# Reading a Helical Binder Against Futalosine Hydrolase, One Substitution at a Time

The target is futalosine hydrolase from Saprospiraceae, an enzyme of a bacterial route to menaquinone. The binder is a 64-residue minibinder built from three helices.

Target sequence: MKILLVSATVFELMPTLEYLEKHFETKSFSEFTNGIHSIHPFVTGVGSPLMAFGMGKLHDAPTYDLVIHGGLSGAYNHQFNLGDVVEVVKERWADLGVEEQDGGFTDLVEMELMDGNRIPFSEGWILNKQTKYTTGLKQCTGLTVNKVSGTQKTIDAIKNKYAADVESMEGATLFYACRMWDIPFISIRGISNYVQPRDKSSWKIPEAIEKMNEQIIGMIGKL

Starting binder sequence: MLRKVQKFVYRLFKDGKMSIELWEVLNYVLSTGNPSEEMQREIYRFLKEVEENGDESEDIELLR

Co-folded model of the target and the binder:
């Protein structure tokens, strides 16, 4: 299989890259093979604009059999533990719209500037429709933001408007790109923090990266 | 050289030998900044200083 391995940053995939260097033949900085599969790391940069541009300019996108997305996420509730690894199967932008004069938020679907039921959308969400590859991970709903919420008021407003489990800065955009390219994909997230007023001292970044990459490596080995 | 520098940064951060602020700067530069071979070598030398004596105050602005 020809596999695209996508993240916003190189460090989110570092353990998998080290695994590929040890167990695959290195063809280039961005290609590893074991004679059965070719794995192509692709680092887009942080945020939806960079993910959209990176995925959109891939001239060879139709040649990939699978996209594996790895990334960190914040959890909206404490049913998740830091260091948990989840599969995101449903995504939406949480801050693509209009702030009203009273402080309310109206998204592009509500404004009828986006058709929430035209491909790739279903009721305003982007669904991962592939059923061939199973991860065994807990399946979750994600939201994508351009601004990480820093106040409890904003966080509560998002939670009340959208029912979701985790938050990232690229997820819905990765989903959109893969659905528009018609490429099967799997989005795997490591929970590094809770979505709360900013307290970086509570974040578990190395643990979340390590545990997420253990799952990615295990999946590559089963393909 | 680039992968070697990336691995070194990751190891220092994972081992608690690098502040989150420095890691964020290096993450940006080494993920999408496309550093020259000379810049990669300068970052590598800087990382040796961080590893050996914890000194992050030296010229991060050497990143060109």
């Amino acid at each position: 299989m020809k596999i695209l391995l996508v993240s916003a940053t190189v460090f989110e995939l570092m353990p998998t890259l080290e695994y590929l260097e040890k167990h695959f033949e290195t063809k280039s900085f961005s290609e590893f093979t074991n004679g059965i599969h070719s794995i192509h790391p692709f680092v887009t940069g942080v945020g939806s604009p960079l993910m959209a541009f990176g995925m959109g300019k891939l001239h060879d996108a139709p040649t990939y059999d699978l996209v594996i997305h790895g990334g960190l996420s914040g959890a909206y509730n404490h049913q998740f533990n830091l260091g948990d690894v989840v599969e995101v199967v449903k995504e939406r932008w949480a801050d693509l719209g209009v702030e009203e004069q009273d402080g309310g938020f109206t998204d592009l679907v509500e404004m009828e500037l986006m058709d929430g039921n035209r491909i790739p959308f279903s009721e305003g969400w982007i669904l991962n429709k592939q059923t061939k590859y199973t991860t065994g991970l807990k399946q979750c709903t994600g939201l994508t933001v351009n601004k990480v919420s820093g106040t409890q008021k904003t966080i509560d407003a998002i939670k009340n408007k959208y029912a979701a489990d985790v938050e990232s800065m690229e997820g819905a955009t990765l989903f959109y790109a893969c659905r528009m390219w018609d490429i099967p994909f799997i989005s795997i997230r490591g929970i590094s923090n809770y979505v709360q007023p900013r307290d970086k001292s509570s974040w578990k970044i190395p643990e979340a990266i390590e545990k997420m990459n253990e799952q990615i490596i295990g999946m590559i080995g089963k393909l | 050289m680039l992968r070697k520098v990336q691995k070194f940064v990751y190891r220092l951060f994972k081992d608690g030998k690098m502040s989150i602020e420095l890691w964020e700067v290096l993450n940006y530069v080494l993920s999408t900044g496309n550093p020259s071979e000379e810049m990669q070598r300068e970052i590598y030398r800087f990382l040796k200083e961080v590893e050996e004596n914890g000194d992050e105050s030296e010229d991060i602005e050497l990143l060109r």

No laboratory test stands behind anything below: the structures and the effects on binding are all computed by prediction models.

The site on the target has a greasy center and charged edges. One target helix supplies V10, F11, M14, P15, L17, E18 and E21. Another stretch supplies K200, I205, P206, I209 and E210. Nearby lie T9, F29, F32, V43, T44 and G45.

In the starting model, the binder meets this surface with its first two helices. On helix 1, V9, Y10 and F13 cover the greasy residues, while R3, K7 and K14 pair with the target's acids: R3 and K7 with E21, K14 with E210. On helix 2, W23, N27 and L30 lie against F11, E24 pairs with K200, and S31 hydrogen-bonds to the backbone of V10. Helix 3 has no steady contact with the target.

Each variant below is compared with the template, meaning the best design so far. The template changes only when a variant improves on it.

## I20F and S31T

What if helix 2 carries a larger aromatic at position 20 and one extra methyl group at position 31? Predicted binding is reduced, and the template stays as it is.

The binder's I20 rests on the target's K200. F20 keeps that contact and adds W203 and I205. S31, however, touches T9 and hydrogen-bonds to the backbone of V10, whereas T31 keeps only the T9 contact. L2 also loses F29, and K14 loses P206. The lost hydrogen bond may outweigh the added greasy contact, but the two substitutions came together, so neither can be blamed alone.

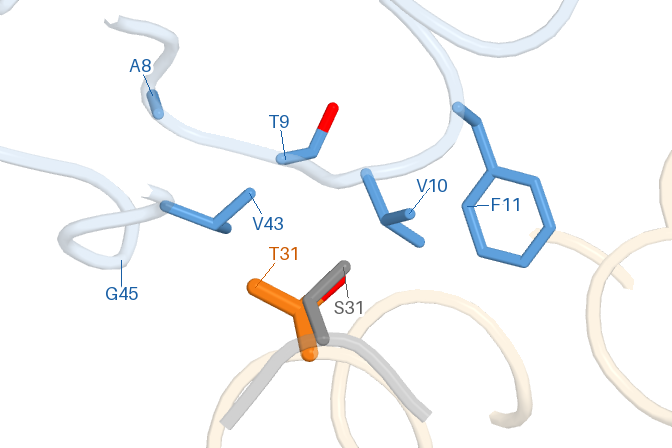
The S31T substitution near the target's T9, V10 and F11, with the old side chain in gray, the new one in orange and the target's residues in blue. In every panel, a dashed line is a polar contact in that particular model; the discussion ignores those that don't recur across predictions.

## I20L, W23Y and N53T

How does the binder respond to a reshaped greasy side chain at 20, a smaller aromatic at 23 and a threonine at 53? The modelled interface improves, and all three substitutions enter the template.

L20 keeps the contact with the target's K200. W23 touches F11 and I205, while Y23 touches only F11. Position 53, on helix 3, has no steady target contact with either residue. The contact list therefore gets slightly shorter while the prediction gets better, and the contacts don't explain why. Nor can the gain be assigned to any one of the three.

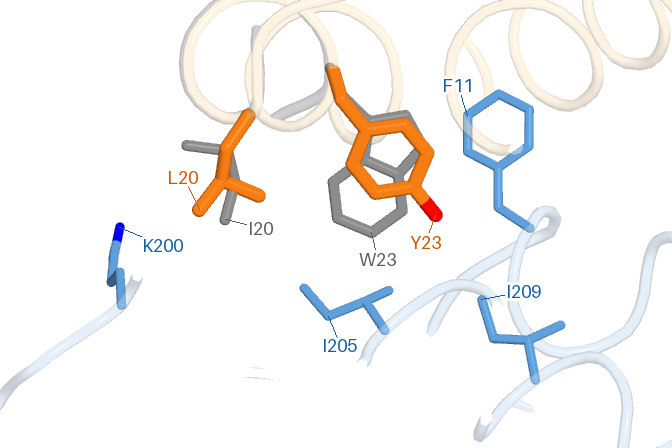
The W23Y and I20L substitutions near the target's F11, K200 and I205.

## V50I

Does one more carbon on helix 3 matter? Predicted binding is essentially unchanged, and the template keeps V50.

Neither V50 nor I50 has a steady contact with the target. The two side chains are both greasy and close in size, so a neutral result is unsurprising this far from the interface.

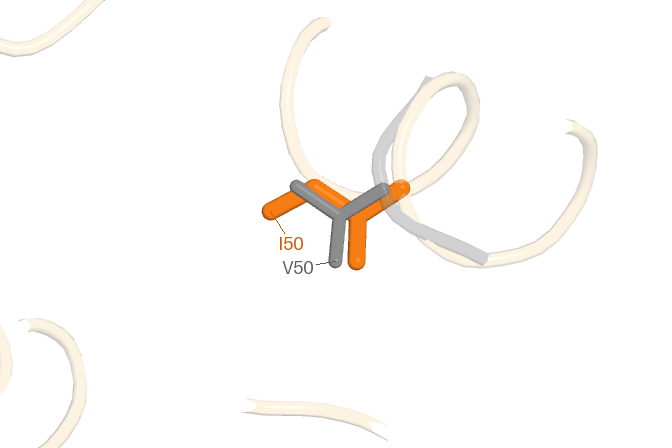
The V50I substitution, with no target residue close enough to be drawn.

## V9W

Can the middle of helix 1 hold a much bulkier side chain? The variant falls far behind in the prediction, and V9 stays.

V9 is a small greasy residue against the target's F11. W9 still touches F11 and adds V10, and both K7 and F13 gain a contact. Across the interface, though, N27 and L30 on helix 2 both lose F11. A likely reading is that tryptophan's bulk crowds out neighbors that share the same phenylalanine. More contact at one position can cost more elsewhere.

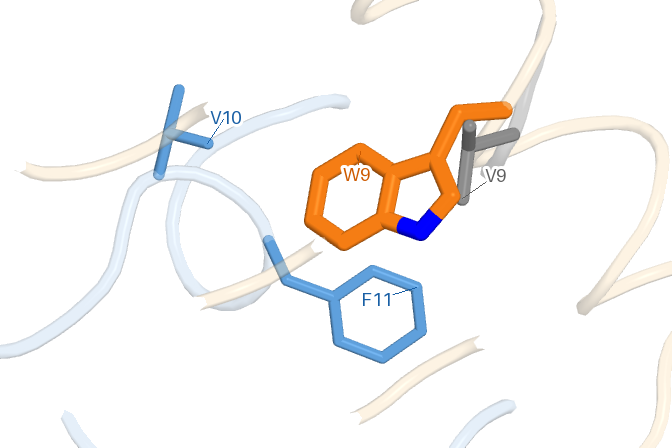
The V9W substitution beside the target's V10 and F11.

## F13L

Is an aromatic ring needed at position 13, or will a smaller greasy side chain do? The swap is predicted to be harmless, with no clear change either way, and the template keeps F13.

F13 sits against the target's I205 and P206, and L13 keeps only P206. Q6 gains a contact with F11, while R3 loses its hydrogen bond to the backbone of F29. Leucine is still greasy, which probably suffices beside a proline.

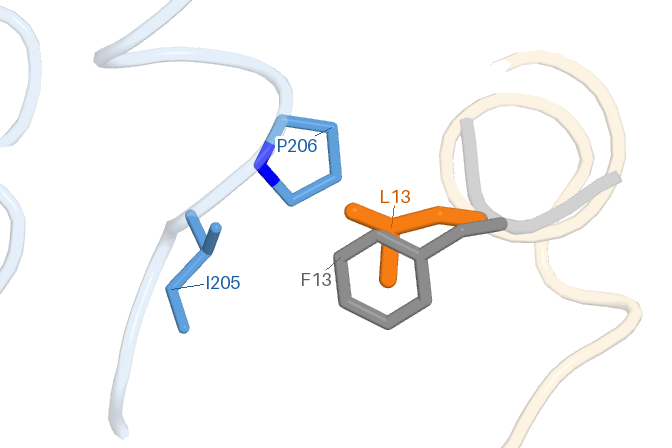
The F13L substitution near the target's I205 and P206.

## Y10F and L20S

What if Y10 loses its hydroxyl while L20 becomes small and polar? Predicted binding is reduced, and neither substitution is carried forward.

Y10 touches the target's F11, M14, P15 and I209 and hydrogen-bonds to E210. F10 keeps all four greasy contacts but cannot make that hydrogen bond. L20 rests on K200, and S20 reaches nothing steadily. Each substitution removes one interaction, so either or both could account for the drop.

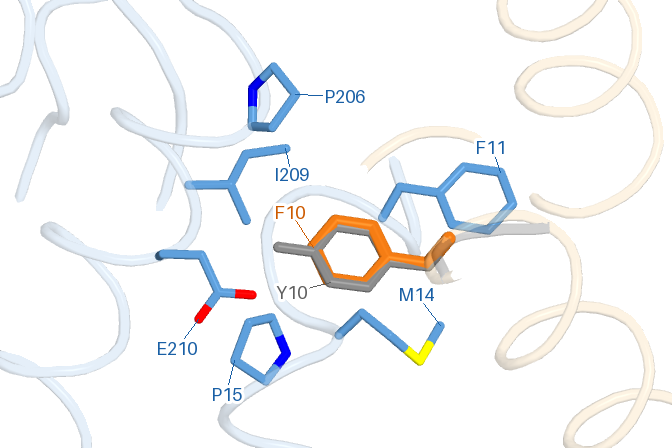
The Y10F substitution near the target's F11, M14, P15, I209 and E210.

## Y10H, K14R and L30Y

How does the interface take three changes at once, at 10, 14 and 30? The modelled interface deteriorates badly, and the template is kept.

H10 holds on to the target's M14 and P15 but loses F11, I209 and the hydrogen bond to E210. K14 has a salt bridge with E210, while R14 makes only marginal contact with P206. Y30 still touches F11, as L30 does. Q6 gains F11 and M14, and R3 loses its hydrogen bond to the backbone of F29. The losses gather around E210, which may be the main problem, though the three substitutions are not separated here.

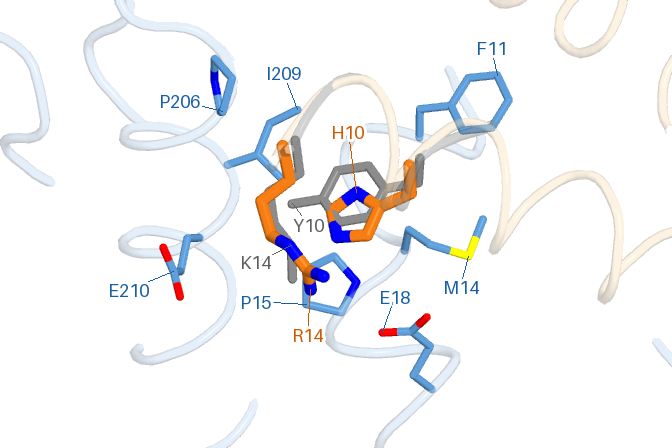
The Y10H and K14R substitutions near the target's M14, P15, P206 and E210.

## V25K and M39E

Do charged residues away from the interface change anything? This variant comes out ahead in the prediction, and both K25 and E39 join the template.

V25 is on helix 2 and M39 on helix 3. Neither has a steady contact with the target, and neither do their replacements. The contacts can't explain the improvement, and the pair was not split, so the credit stays shared.

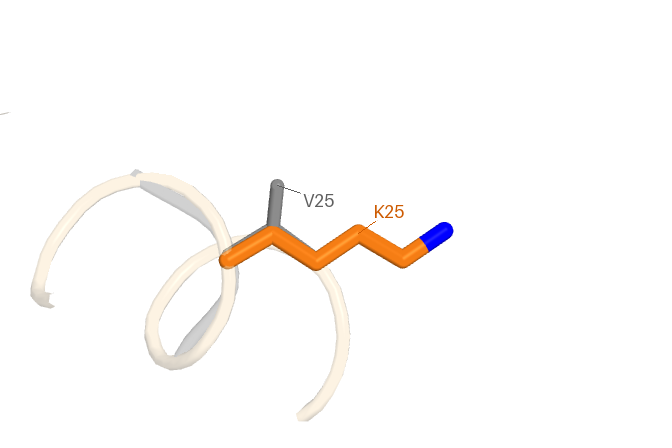
The V25K substitution, with no target residue close enough to be drawn.

## R3N and S31E

What happens when position 3 loses its positive charge and position 31 gains a negative one? Predicted binding falls sharply, and the template keeps R3 and S31.

R3 forms a salt bridge with the target's E21, touches F29 and hydrogen-bonds to its backbone. S31 touches T9 and hydrogen-bonds to the backbone of V10. For the variant, the model cannot place the binder reliably, so there are no new contacts to compare. Asparagine is neutral and cannot replace the salt bridge, which probably contributes, but the share due to E31 is unknown.

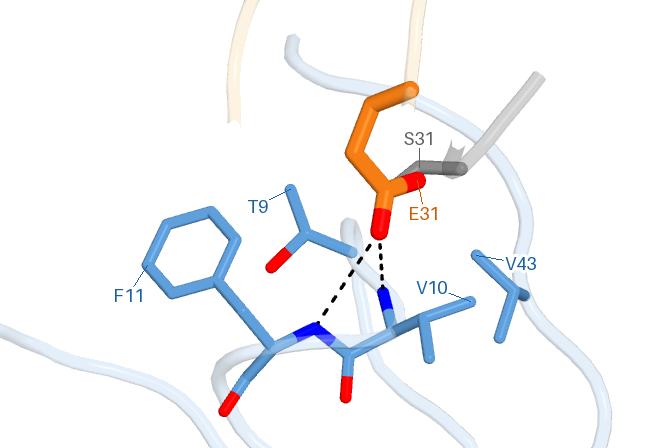
The S31E substitution near the target's T9, V10 and F11.

## Y10H, Y23E and S31D

Can the interface tolerate more polar side chains at 10, 23 and 31 together? The combination is predicted to be very harmful, and none of it is kept.

In the template, Y10 covers F11, M14, P15 and I209 and hydrogen-bonds to E210, Y23 lies on F11, and S31 contacts T9 and the backbone of V10. The variant has no dependable predicted placement on the target. Putting a negative charge where Y23 meets the greasy F11 is a plausible cause, but the trio can't be untangled.

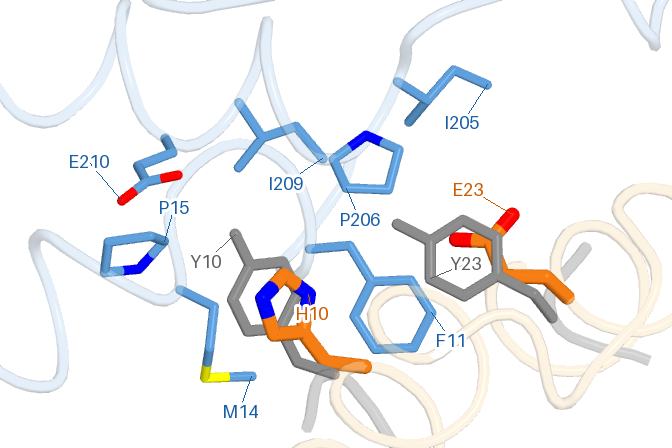
The Y10H and Y23E substitutions near the target's F11, M14, P15, I209 and E210.

## R3Q

Can a neutral, polar side chain stand in for the arginine at position 3? On its own, this substitution is predicted to be harmful, and R3 stays.

R3 has its salt bridge with the target's E21, its contact with F29 and its hydrogen bond to the F29 backbone. Q3 only grazes E21 and F29. Nearby, L2 loses F29 and K7 loses E18. Glutamine has no charge to pair with E21, which likely explains much of the drop.

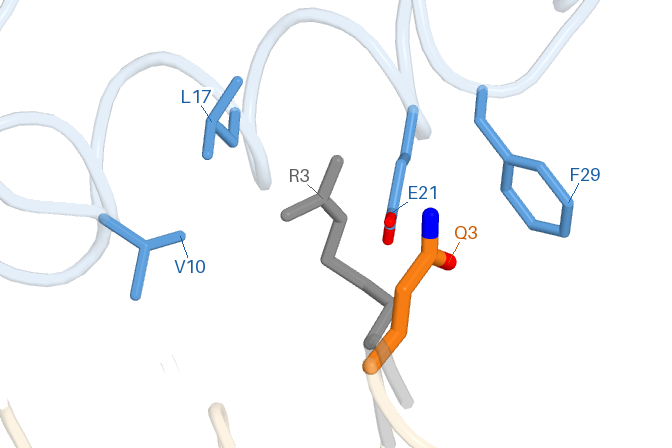
The R3Q substitution near the target's E21 and F29.

## F13I, L20Q and S31F

What if 13 takes a branched greasy residue, 20 a polar one and 31 a large aromatic? The variant ends up far behind in the prediction, and the template is unchanged.

F13 covers the target's I205 and P206, L20 rests on K200, and S31 contacts T9 and the backbone of V10. The variant's position on the target is too uncertain to read contacts from. Phenylalanine cannot make the side-chain hydrogen bond that S31 makes, which may matter, but no single substitution is isolated.

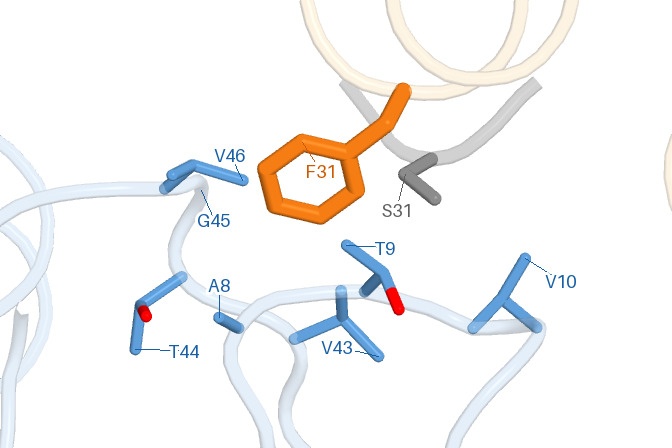
The S31F substitution near the target's T9, V10, V43 and G45.

## Q6N and Y10F

How much do a shorter amide at 6 and a missing hydroxyl at 10 matter together? Predicted binding is strongly reduced, and both original residues remain.

Q6 touches the target's V10. Y10 spans F11, M14, P15 and I209 and hydrogen-bonds to E210. Here too the model finds no trustworthy placement. F10 cannot make the hydrogen bond to E210, and N6 has a shorter reach, so both changes could plausibly hurt. Their separate shares are unknown.

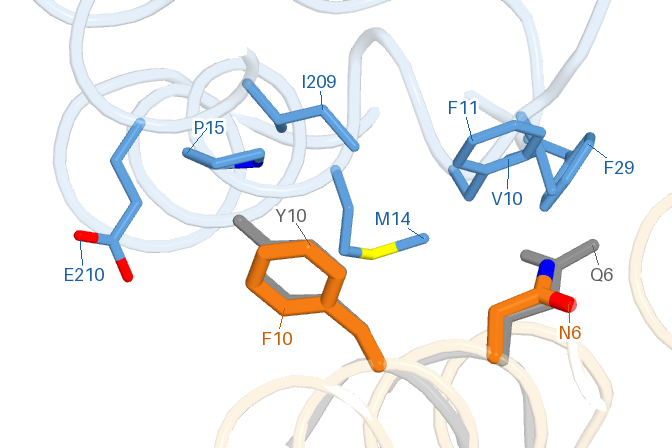
The Y10F and Q6N substitutions near the target's V10, F11, M14, P15 and E210.

## F13L, on the updated template

Does the leucine swap behave differently now that K25 and E39 are present? It is again neutral in the prediction, and F13 is retained.

As before, F13 touches the target's I205 and P206, and L13 keeps P206 alone. This time Q6 gains M14 and Y10 gains a packing contact with E210. The repeat supports the earlier reading that a greasy side chain is enough here and the ring is not essential.

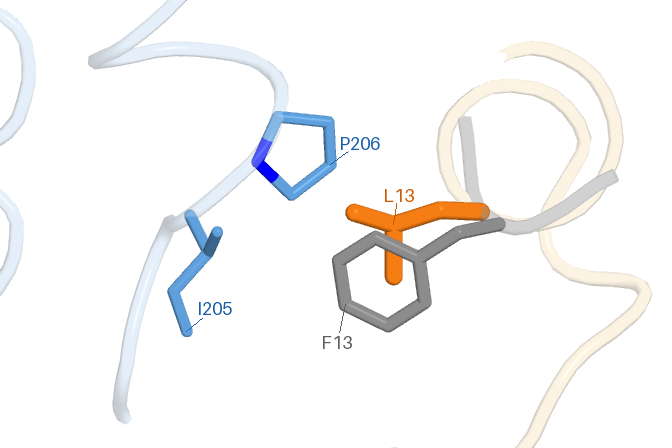
The F13L substitution on the updated template, near the target's I205 and P206.

## Y28P

What does a proline do within helix 2? Predicted binding is improved, and P28 enters the template.

Neither Y28 nor P28 has a steady contact with the target, so the interface offers no explanation. The result deserves caution, because proline usually disfavors the middle of a helix. It was tested alone, however, so the predicted gain does belong to this substitution.

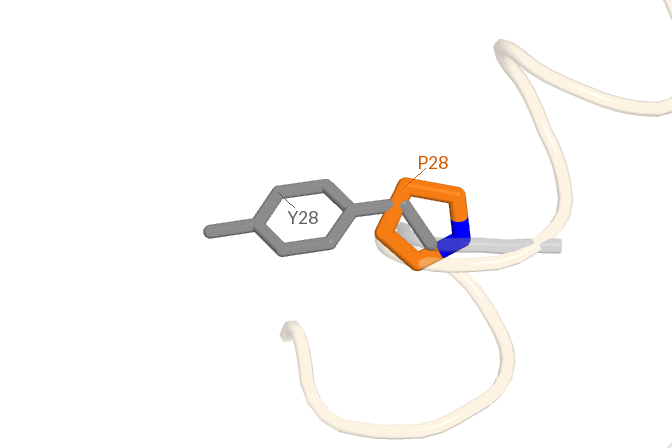
The Y28P substitution, with no target residue close enough to be drawn.

## K14H

Can histidine replace the lysine that faces the target's E210? The modelled interface deteriorates, and K14 stays.

K14 touches P206 and E210 and forms a salt bridge with E210. H14 touches P206 and I209 and hydrogen-bonds to E210 instead. K7 also loses its contact with E18. Histidine is mostly uncharged at neutral pH, so its weaker pairing with an acid is a reasonable explanation.

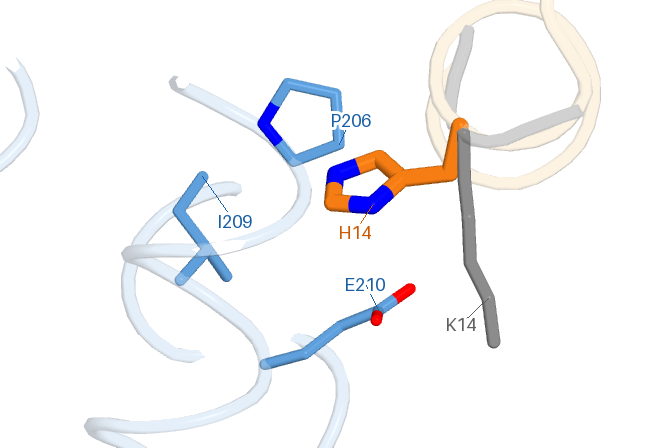
The K14H substitution near the target's P206, I209 and E210.

## K14R

And if position 14 keeps its positive charge but changes shape? Predicted binding is about level with the template, which keeps K14.

R14 touches P206 and E210, just as K14 does, although the model no longer shows a salt bridge. Arginine still places a positive charge beside the acidic E210, which probably accounts for the neutral result.

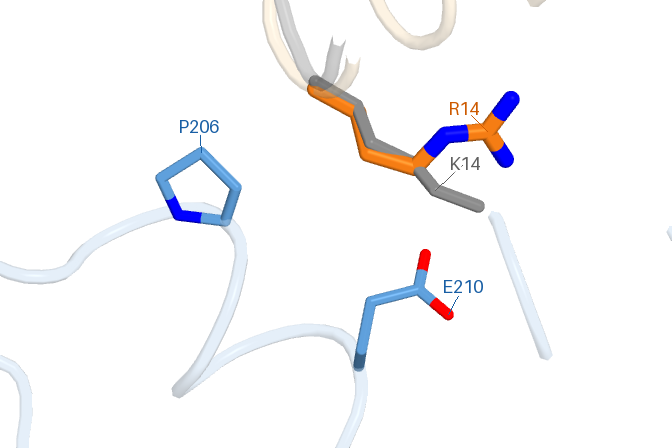
The K14R substitution near the target's P206 and E210.

## L26E

What if a greasy residue at the edge of the contact becomes acidic? This single substitution is predicted to be severely harmful, and L26 is kept.

L26 only brushes the target's F11. With E26, the model can't settle the binder on the target with any confidence. A negative charge suits the greasy surroundings of F11 poorly, which may be the reason. A small contact count does not make a position free to change.

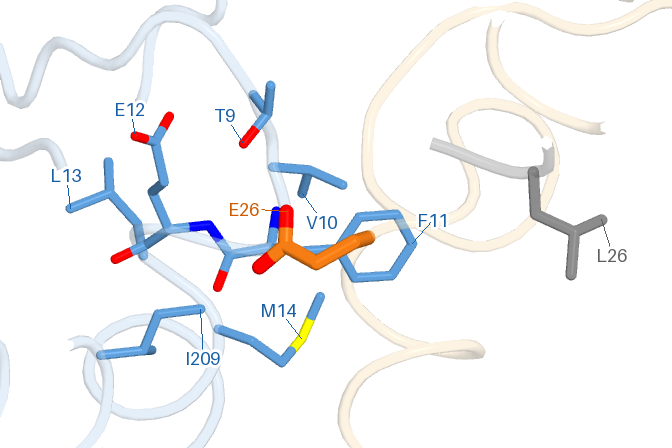
The L26E substitution near the target's V10, F11 and M14, with the variant laid onto the template's pose.

## The best design

The best design carries I20L, W23Y, V25K, Y28P, M39E and N53T. Its predicted binding is far better than that of the starting binder, and its modelled interface is confident.

Final binder sequence: MLRKVQKFVYRLFKDGKMSLELYEKLNPVLSTGNPSEEEQREIYRFLKEVEETGDESEDIELLR

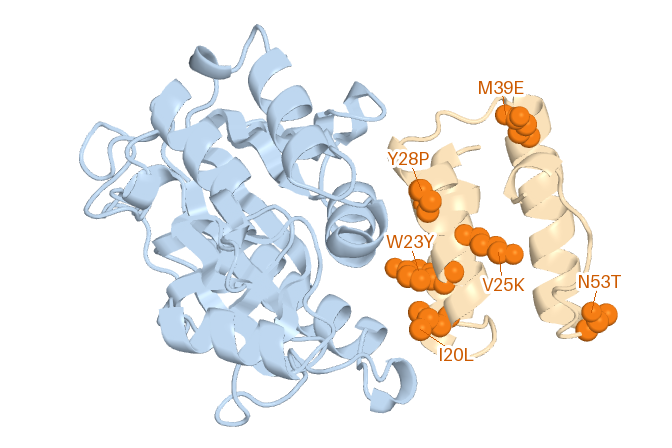
The whole final complex, with the target in pale blue, the binder in pale orange and the side chains that differ from the start as orange spheres.

## What this target wants from a binder

The predictions favor a greasy center flanked by well-placed charges. The target's F11 is the hub, shared by V9, Y10, Y23, N27 and L30. Position 9 favors a small greasy residue, since tryptophan there is predicted to be very costly. Position 13 needs something greasy, and phenylalanine and leucine do about equally well. Position 26 should not be made acidic.

At the edges, positive charge matters. Position 3 favors arginine, which pairs with the target's E21; neutral glutamine does worse. Position 14 favors lysine or arginine beside E210 over histidine. The single exception, arginine in a poor triple variant, came with changes at 10 and 30. K7 facing E18 and E21, and E24 facing K200, fit the same pattern but were never changed.

Other lessons are less certain. Every variant that altered Y10 or S31 did worse, but always alongside other substitutions. Keeping Y10, with its greasy contacts and its hydrogen bond to E210, and S31, with its hydrogen bond to the V10 backbone, is the cautious choice. At position 20, leucine belongs to an improved combination, while phenylalanine, serine and glutamine appear only in poorer ones. At 23, tyrosine has a similar record, and glutamate appears only in a poor one.

Finally, some predicted gains come from residues that never touch the target: Y28P alone, and V25K with M39E. Positions away from the interface are worth exploring, even when the contacts can't say why they help.